The target was the endoribonuclease YbeY from Campylobacterota: MIELDNRTSLNVDEAFLNKIASIFTDKEIELIITSKDEIKEINKEHRNIDAPTDVLSFPYVEMPMSPLGSIVISSAHVEELSRELGHTQDDELALLFIHGLLHLLGFDHEVDTGEMREEEARLIKEFDLPKSLIIRTQG

The starting binder was a nanobody, numbered sequentially rather than by an antibody scheme: QLQLVESGGGLVQAGGSLRLSCTASGSIGNMGWFRQGPGKEREFVASITVLMGRTYYVDSVKGRFTISRDNAKNTLYLQMNSLKSEDTAVYYCAATSGEVGRPVLHWGKGTRVTVSS

The predicted pose of the binder on its target:
């Protein structure tokens, strides 16, 4: 179940995102939708990572009675990418949410042999998201 | 390397109060308190989430203990009220760190709380 903190005007189809998450977990997920500047500050303050980012994940693994984790998504990236690629904002948000969710579940495309990308592609197909999103996840 | 230092433990009479502190040496994610009583396994006590500040408690401490954090001081607190003898334990601070890749759970050395009748 998603606990949404939407600090922007972006519309969020929470029921659809919950449907995706429920395949993997009954645990609560904190979902924060925020500005480009704020996600950069959160990344800097809490993860000490100096990298550009459109989504952050904060797993809570090893903390009983806690949510699965937190996902932070930049509304600016959703708006920019949906416009550039010709997809709806709902579709781009869903892709970023899937990416963040898989990180909470322990996937890591920077050290794997393609497992995360394969799972992203499977979910895109399963939830009838545009197939063009598969190309984006592969590279 | 992330280090966690607990303080505030001690001897207290039943019905009394105690405040534990845990100061972290670096950037931290979610934080919590665990405890290990004599002859028992380490058990969860309370946690607080880093971004929304949501709190979670084991049933035996609900209404008596309050977890909080001060981000400016990089410090986690546990306010323990209405203490009972069964609260006697070594209390451990735990935190996740946001390293690249998988999260790592870090533990403090513990602080002893003894509740006398």
């Amino acid at each position: 179940m998603i606990e949404l903190d939407n600090r922007t005007s972006l519309n969020v189809d929470e029921a659809f995102l919950n449907k995706i998450a429920s395949i993997f977990t009954d645990k609560e997920i904190e979902l924060i939708i925020t500005s480009k500047d704020e996600i950069k500050e959160i990344n800097k303050e809490h993860r000490n990572i100096d990298a550009p980012t459109d989504v952050l994940s904060f797993p809570y693994v090893e903390m009983p009675m806690s949510p699965l984790g937190s996902i932070v998504i930049s509304s600016a990236h959703v708006e920019e990418l949906s416009r550039e690629l010709g997809h709806t904002q709902d579709d781009e948000l869903a892709l970023l949410f899937i990416h963040g969710l898989l990180h909470l579940l322990g996937f890591d495309h920077e050290v794997d042999t393609g497992e995360m990308r394969e799972e992203e592609a499977r979910l895109i197909k399963e939830f009838d998201l545009p197939k063009s999103l598969i190309i984006r996840t592969q590279g | 390397q992330l280090q966690l230092v607990e303080s505030g433990g001690g001897l207290v009479q039943a019905g009394g109060s105690l405040r534990l502190s845990c100061t972290a040496s670096g950037s931290i994610g979610n934080m919590g308190w665990f405890r290990q009583g004599p002859g028992k396994e380490r058990e969860f006590v309370a946690s607080i989430t880093v971004l929304m500040g949501r709190t979670y408690y084991v049933d035996s401490v609900k209404g008596r203990f309050t977890i909080s954090r001060d981000n400016a001081k990089n410090t986690l607190y546990l306010q323990m009220n209405s203490l009972k003898s069964e609260d006697t334990a070594v209390y451990y601070c735990a935190a996740t760190s946001g390293e690249v890749g998988r999260p790592v759970l870090h533990w403090g050395k513990g602080t002893r709380v003894t509740v006398s009748s």

The site on YbeY combined acidic strand residues (Glu3, Asp5, Glu28, Glu30), nonpolar strand residues (Ile32, Phe58), a helix bearing Ile42, Glu45 and His46, and a largely hydrophobic loop from Tyr60 to Pro67. All structures and effects on binding were computed from predicted interfaces, not measured.

In trial 1, predicted binding after mutation of glycine 32 to methionine remained comparable. Glycine had only grazed target Met63, whereas methionine lay against it and Val61. Other contacts shifted, with no net benefit, and the starting design remained the current lead.

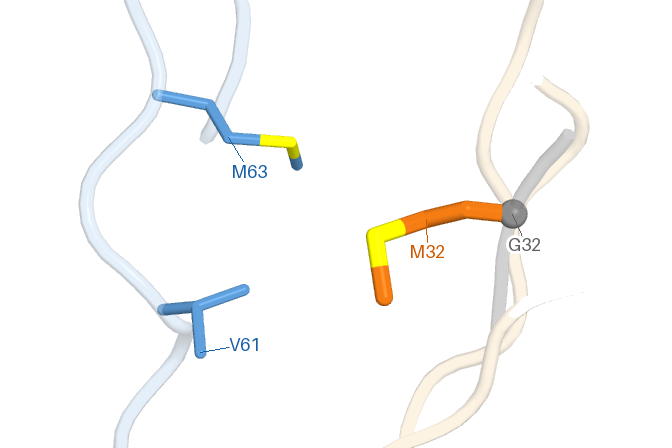
Glycine 32 to methionine beside target Val61 and Met63, with the old residue gray, the new orange and the target blue. Dashes in these pictures mark polar contacts in a single prediction; the text follows the consensus of the predictions, so the two can differ.

Trial 2 combined threonine 49 to glutamate with arginine 102 to histidine, and engagement was predicted to be severely impaired. Binder Thr49 had hydrogen-bonded to target Glu30, while Arg102 of the binder had no stable contact. Repulsion between glutamates was a plausible cause, but the complex could not be modelled reliably and neither mutation was tested alone.

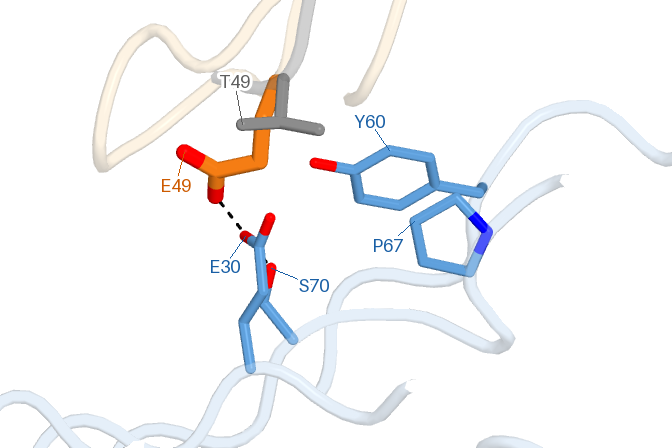
Threonine 49 to glutamate, with target Glu30, Tyr60 and Pro67.

With glycine 32 to threonine and leucine 51 to aspartate in trial 3, the modelled association deteriorated sharply. No dependable binding geometry emerged. Binder Leu51 had rested against target Ile32, His46 and Phe58, where burying a charge would probably be costly, although the threonine may also have contributed.

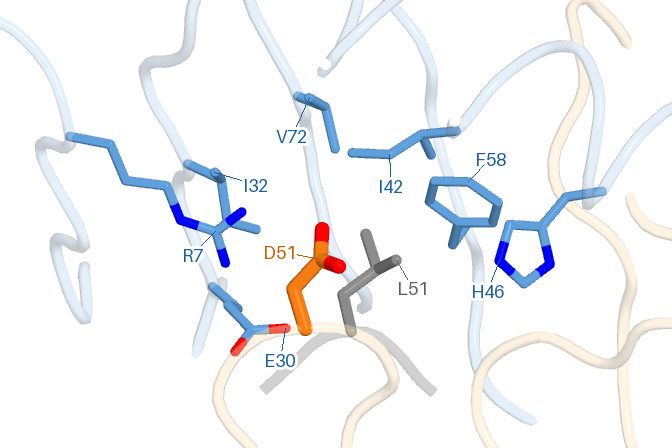
Leucine 51 to aspartate, with target Ile32, His46 and Phe58.

Calculations for trial 4 indicated that tyrosine 56 to isoleucine was neutral toward complex formation. Isoleucine still touched target Met65 but gave up the Pro67 contact and the hydrogen bond to Glu28, suggesting that these were dispensable. The current lead was unchanged.

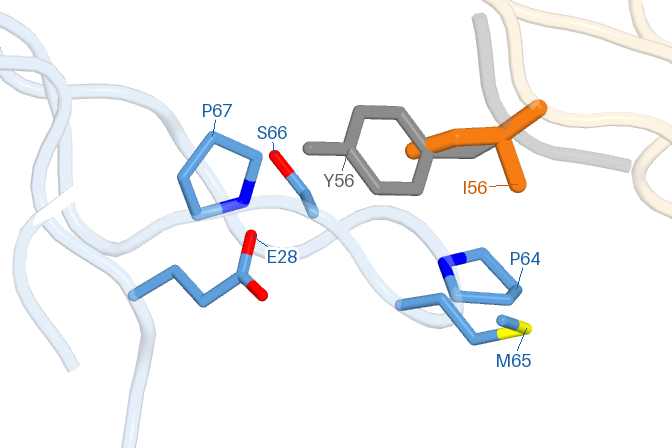
Tyrosine 56 to isoleucine, with target Glu28, Met65 and Pro67.

In trial 5, predicted binding after mutation of asparagine 30 to leucine improved. Leucine kept the contact with target Tyr60 and also reached Met63, while binder Pro103 settled against the same tyrosine. A nonpolar side chain probably suited this hydrophobic loop better than an amide. The variant became the current lead.

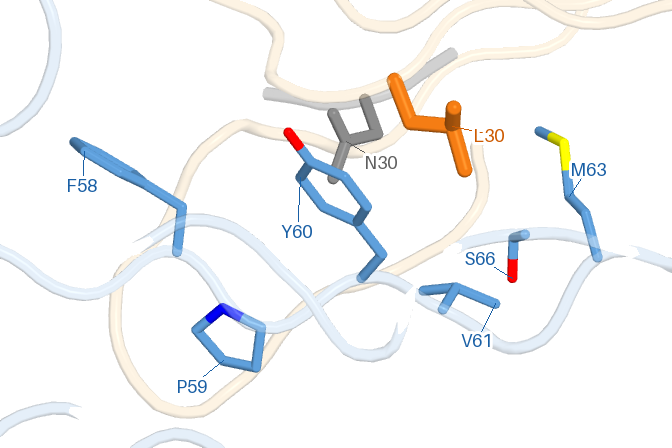
Asparagine 30 to leucine, with target Tyr60 and Met63.

When the binder took on threonine 49 to tyrosine in trial 6, its predicted engagement was greatly impaired. Tyrosine still met target Tyr60 and Pro67 but lost the hydrogen bond to Glu30. Binder Leu30, Leu51 and Tyr56 also lost packing, as though the large ring had wedged the surfaces apart.

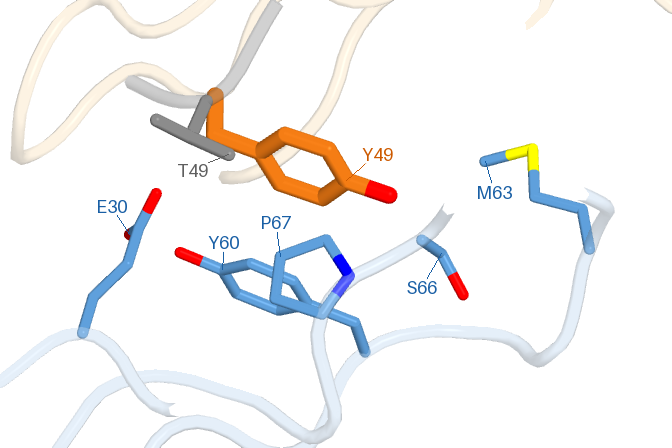
Threonine 49 to tyrosine, with target Glu30, Tyr60 and Pro67.

With valine 104 to isoleucine in trial 7, the modelled association seemed to hold. Both side chains merely brushed target Val61, so the extra carbon apparently had little to bury. The mutation was not kept.

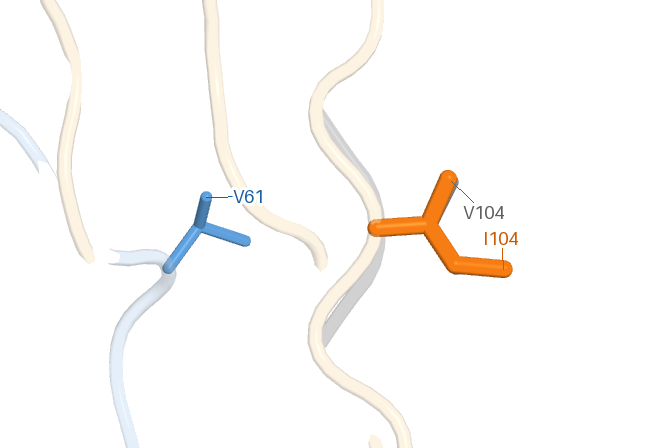
Valine 104 to isoleucine, with target Val61.

For trial 8, calculations indicated that threonine 96 to glutamine favored complex formation. Threonine had simply leaned on target Val61. Glutamine retained that contact, added Tyr60 and hydrogen-bonded to the target backbone at Pro59 and Val61. Its longer reach and its amide, which can both donate and accept hydrogen bonds, probably explained the gain. The mutation joined the current lead.

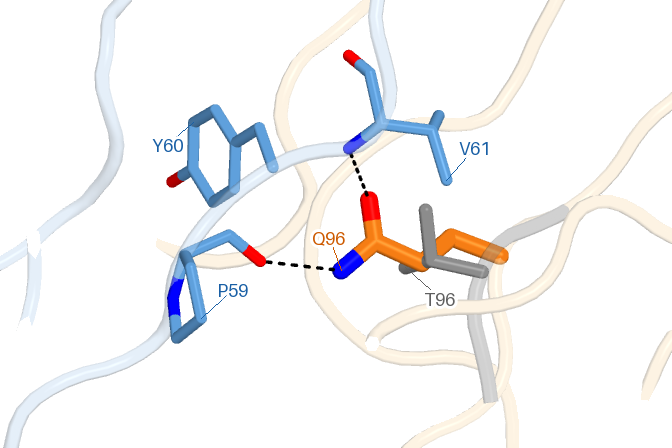
Threonine 96 to glutamine, with target Pro59, Tyr60 and Val61.

After valine 100 to tyrosine and valine 104 to leucine in trial 9, predicted binding remained comparable. Position 100 had no lasting contact before or after, and position 104 still only skimmed target Val61. Both appeared peripheral, and neither mutation was retained.

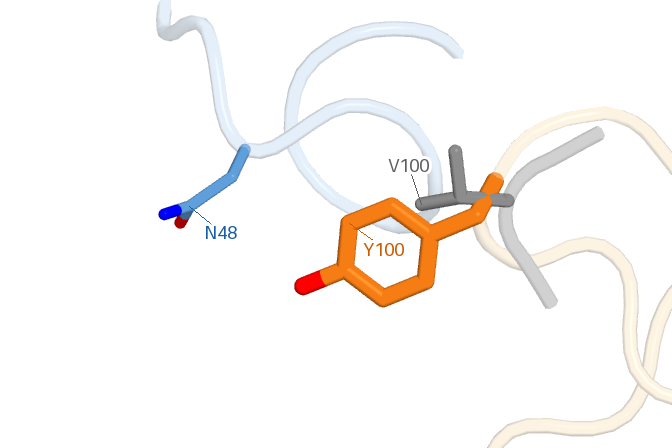
Valine 100 to tyrosine, with target Asn48.

Trial 10 changed methionine 52 to asparagine, and engagement was predicted to be impaired. Methionine had stretched across target Glu3, Asp5, Glu30 and Ile32, whereas asparagine touched only Asp5. Binder Leu51 also lost its contact with target Ile32. Despite its acidity, this surface seemed better covered by a long nonpolar chain than a short polar one.

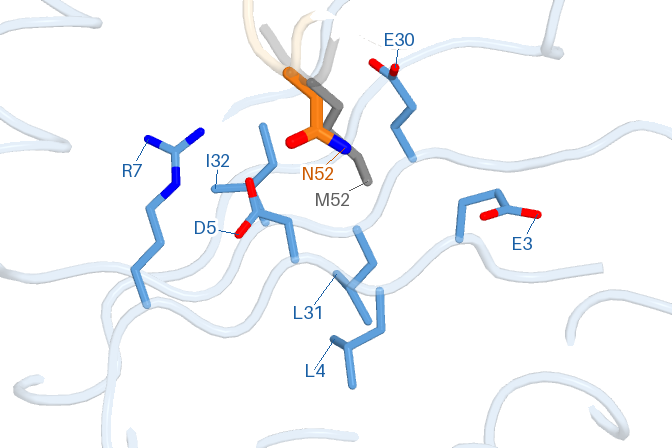
Methionine 52 to asparagine, with target Glu3, Asp5, Glu30 and Ile32.

With glycine 29 to leucine and glycine 98 to methionine in trial 11, the modelled association improved. The glycines had made little or no contact. Leucine now lay against target His46 and Phe58, and methionine against Phe58 and Pro59. Binder Ser27 gained a hydrogen bond to target Glu45 and binder Leu51 reached target Ile42, although Ile28 and Leu105 of the binder surrendered some packing. Greater burial around target Phe58 was a likely explanation, but the credit could not be divided. Both mutations entered the current lead.

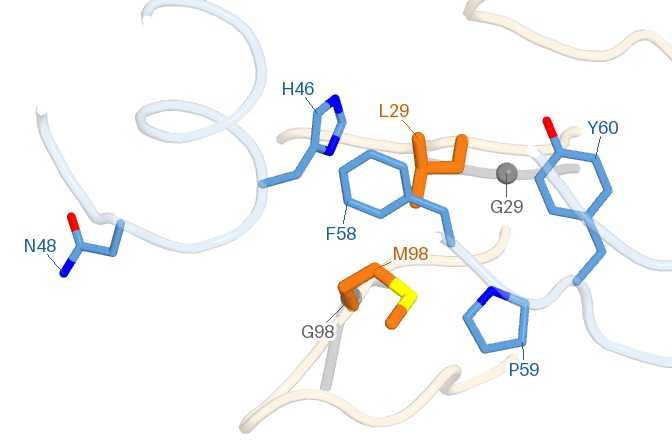
Glycine 98 to methionine and glycine 29 to leucine, with target His46, Phe58 and Pro59.

Calculations for trial 12 indicated that leucine 51 to methionine with tyrosine 56 to arginine was neutral. Methionine kept contact with target Ile32 and Phe58 but not Ile42. Arginine left target Pro67 and formed salt bridges with Glu3 and Glu28, while binder Arg54 lost its own bridge to Glu28. Gains and losses may have cancelled, and the pair was set aside.

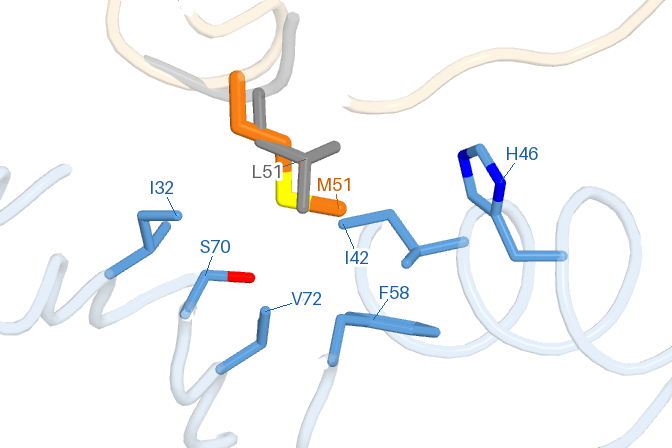
Leucine 51 to methionine, with target Ile32, Ile42 and Phe58.

In trial 13, predicted binding after mutation of leucine 105 to isoleucine was little changed. Either isomer rested on target Val61, suggesting that the branching pattern mattered little. Leucine stayed.

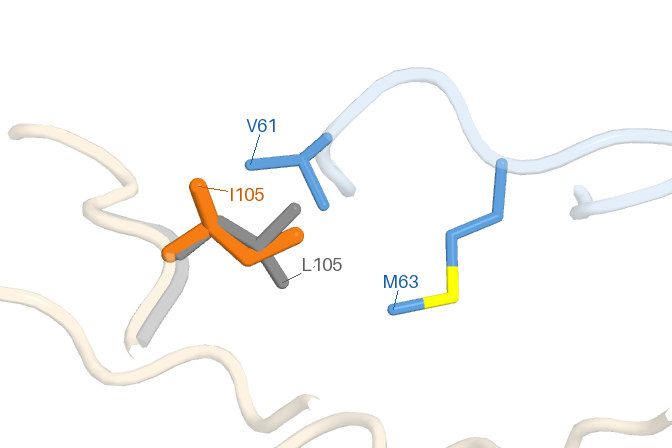
Leucine 105 to isoleucine, with target Val61 and Met63.

When the binder took on glutamine 96 to tyrosine and leucine 105 to tryptophan in trial 14, predicted engagement was impaired. Tyrosine kept the hydrogen bond to the target backbone at Pro59 but not at Val61, which tryptophan now supplied while shifting onto Met63. Binder Ser27, Thr49 and Met98 also lost interactions. The rings may have crowded the loop, although neither could be blamed alone.

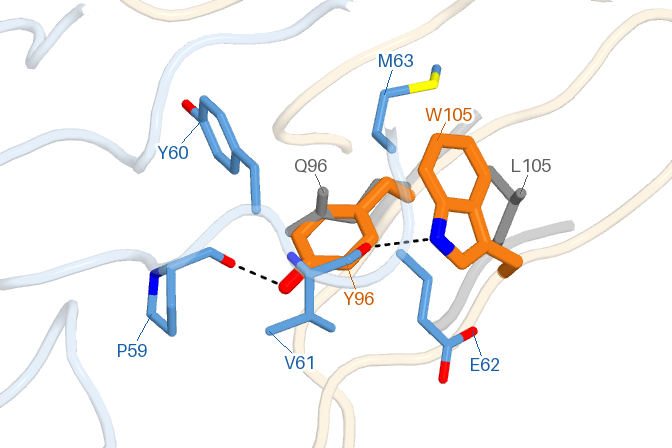
Glutamine 96 to tyrosine and leucine 105 to tryptophan, with target Pro59, Val61 and Met63.

With isoleucine 28 to serine in trial 15, the modelled association appeared to hold. In the current lead, isoleucine made only glancing contact with target His46, as did serine, which probably explained the tolerance. The mutation was not carried forward.

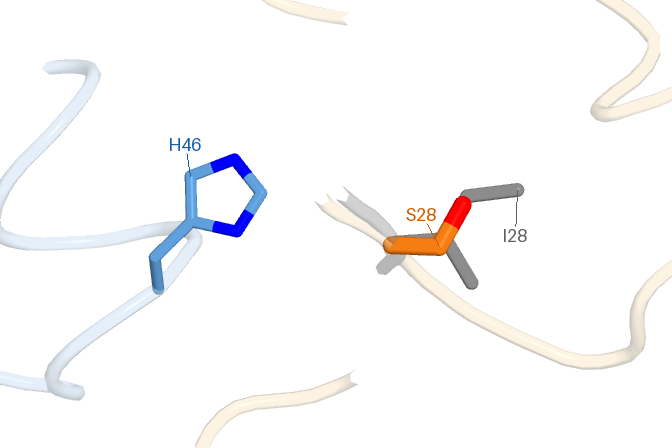
Isoleucine 28 to serine, with target His46.

For trial 16, calculations indicated that leucine 51 to threonine with leucine 105 to phenylalanine disfavored complex formation. Threonine gained hydrogen bonds to target Glu30 and Tyr60 but no longer reached Ile42 or Phe58. Phenylalanine moved from target Val61 to Glu62 and Met63. The new polar bonds may not have repaid the lost hydrophobic packing, though either mutation could have been responsible.

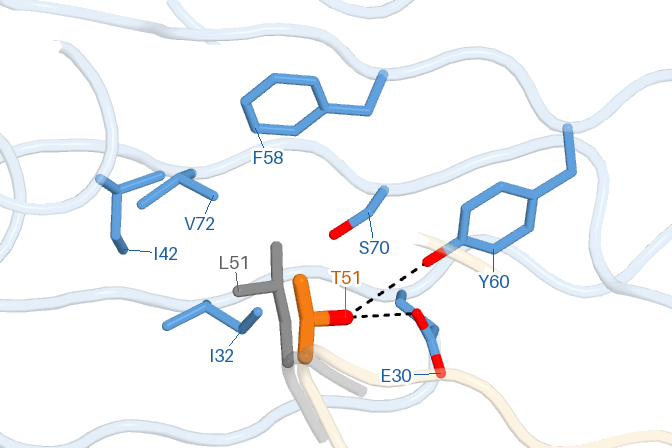
Leucine 51 to threonine, with target Glu30, Ile42, Phe58 and Tyr60.

In trial 17, predicted binding after mutation of methionine 98 to tyrosine deteriorated. Tyrosine still touched target Phe58 and Pro59 and added Arg47, so the contacts did not explain the decline.

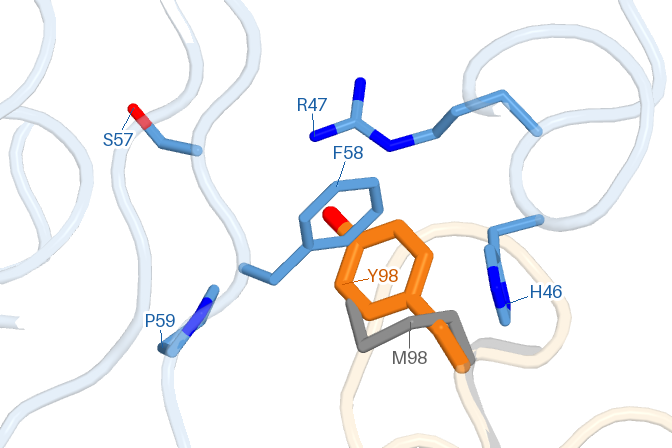
Methionine 98 to tyrosine, with target Arg47, Phe58 and Pro59.

Trial 18 changed tyrosine 56 to phenylalanine, and engagement was predicted to be preserved. The ring stayed against target Met65 and Pro67. Losing the hydrogen bond to target Glu28, along with the salt bridge from binder Arg54 to target Glu3, apparently cost little. The current lead kept its tyrosine.

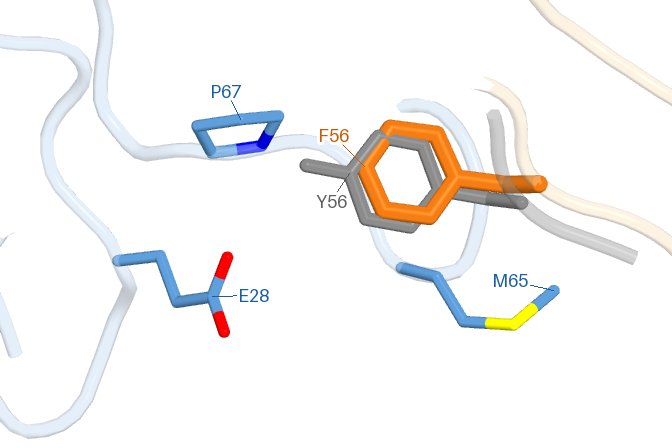
Tyrosine 56 to phenylalanine, with target Glu28, Met65 and Pro67.

The best design overall, from trial 11, carried Leu29, Leu30, Gln96 and Met98 and was predicted to bind far better than the start: QLQLVESGGGLVQAGGSLRLSCTASGSILLMGWFRQGPGKEREFVASITVLMGRTYYVDSVKGRFTISRDNAKNTLYLQMNSLKSEDTAVYYCAAQSMEVGRPVLHWGKGTRVTVSS

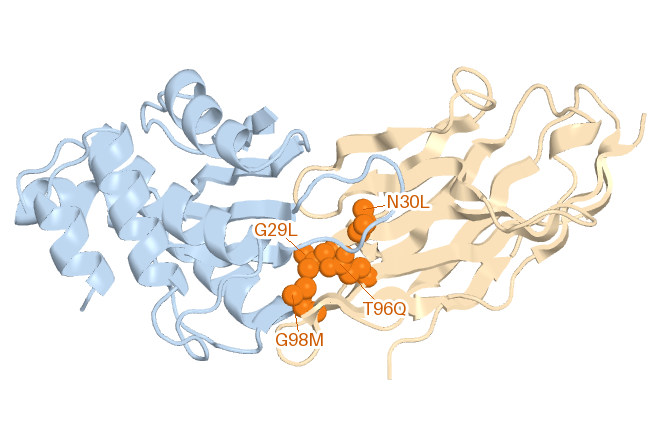
The final complex, with the target pale blue, the binder pale orange and the side chains that differ from the start as orange spheres.

Taken together, the predictions favored aliphatic or flexible nonpolar side chains around target Phe58 and the adjoining loop. Binder Leu30 covered target Tyr60 and Met63, while binder Leu29 and Met98, introduced together, both met target Phe58. Leucine or methionine suited position 51, methionine position 52, and leucine or isoleucine position 105. The preferred polar residues were a small Thr49, bonded to target Glu30, and Gln96, reaching the target backbone. Binder positions 28, 56, 100 and 104 tolerated the substitutions tried, without predicted gain.

The predictions argued against tyrosine at binder position 49 or 98 and a short polar residue at 52. With less certainty, because the mutations came in pairs, they also disfavored acids at 49 and 51, threonine at 51, and aromatic rings at 96 and 105.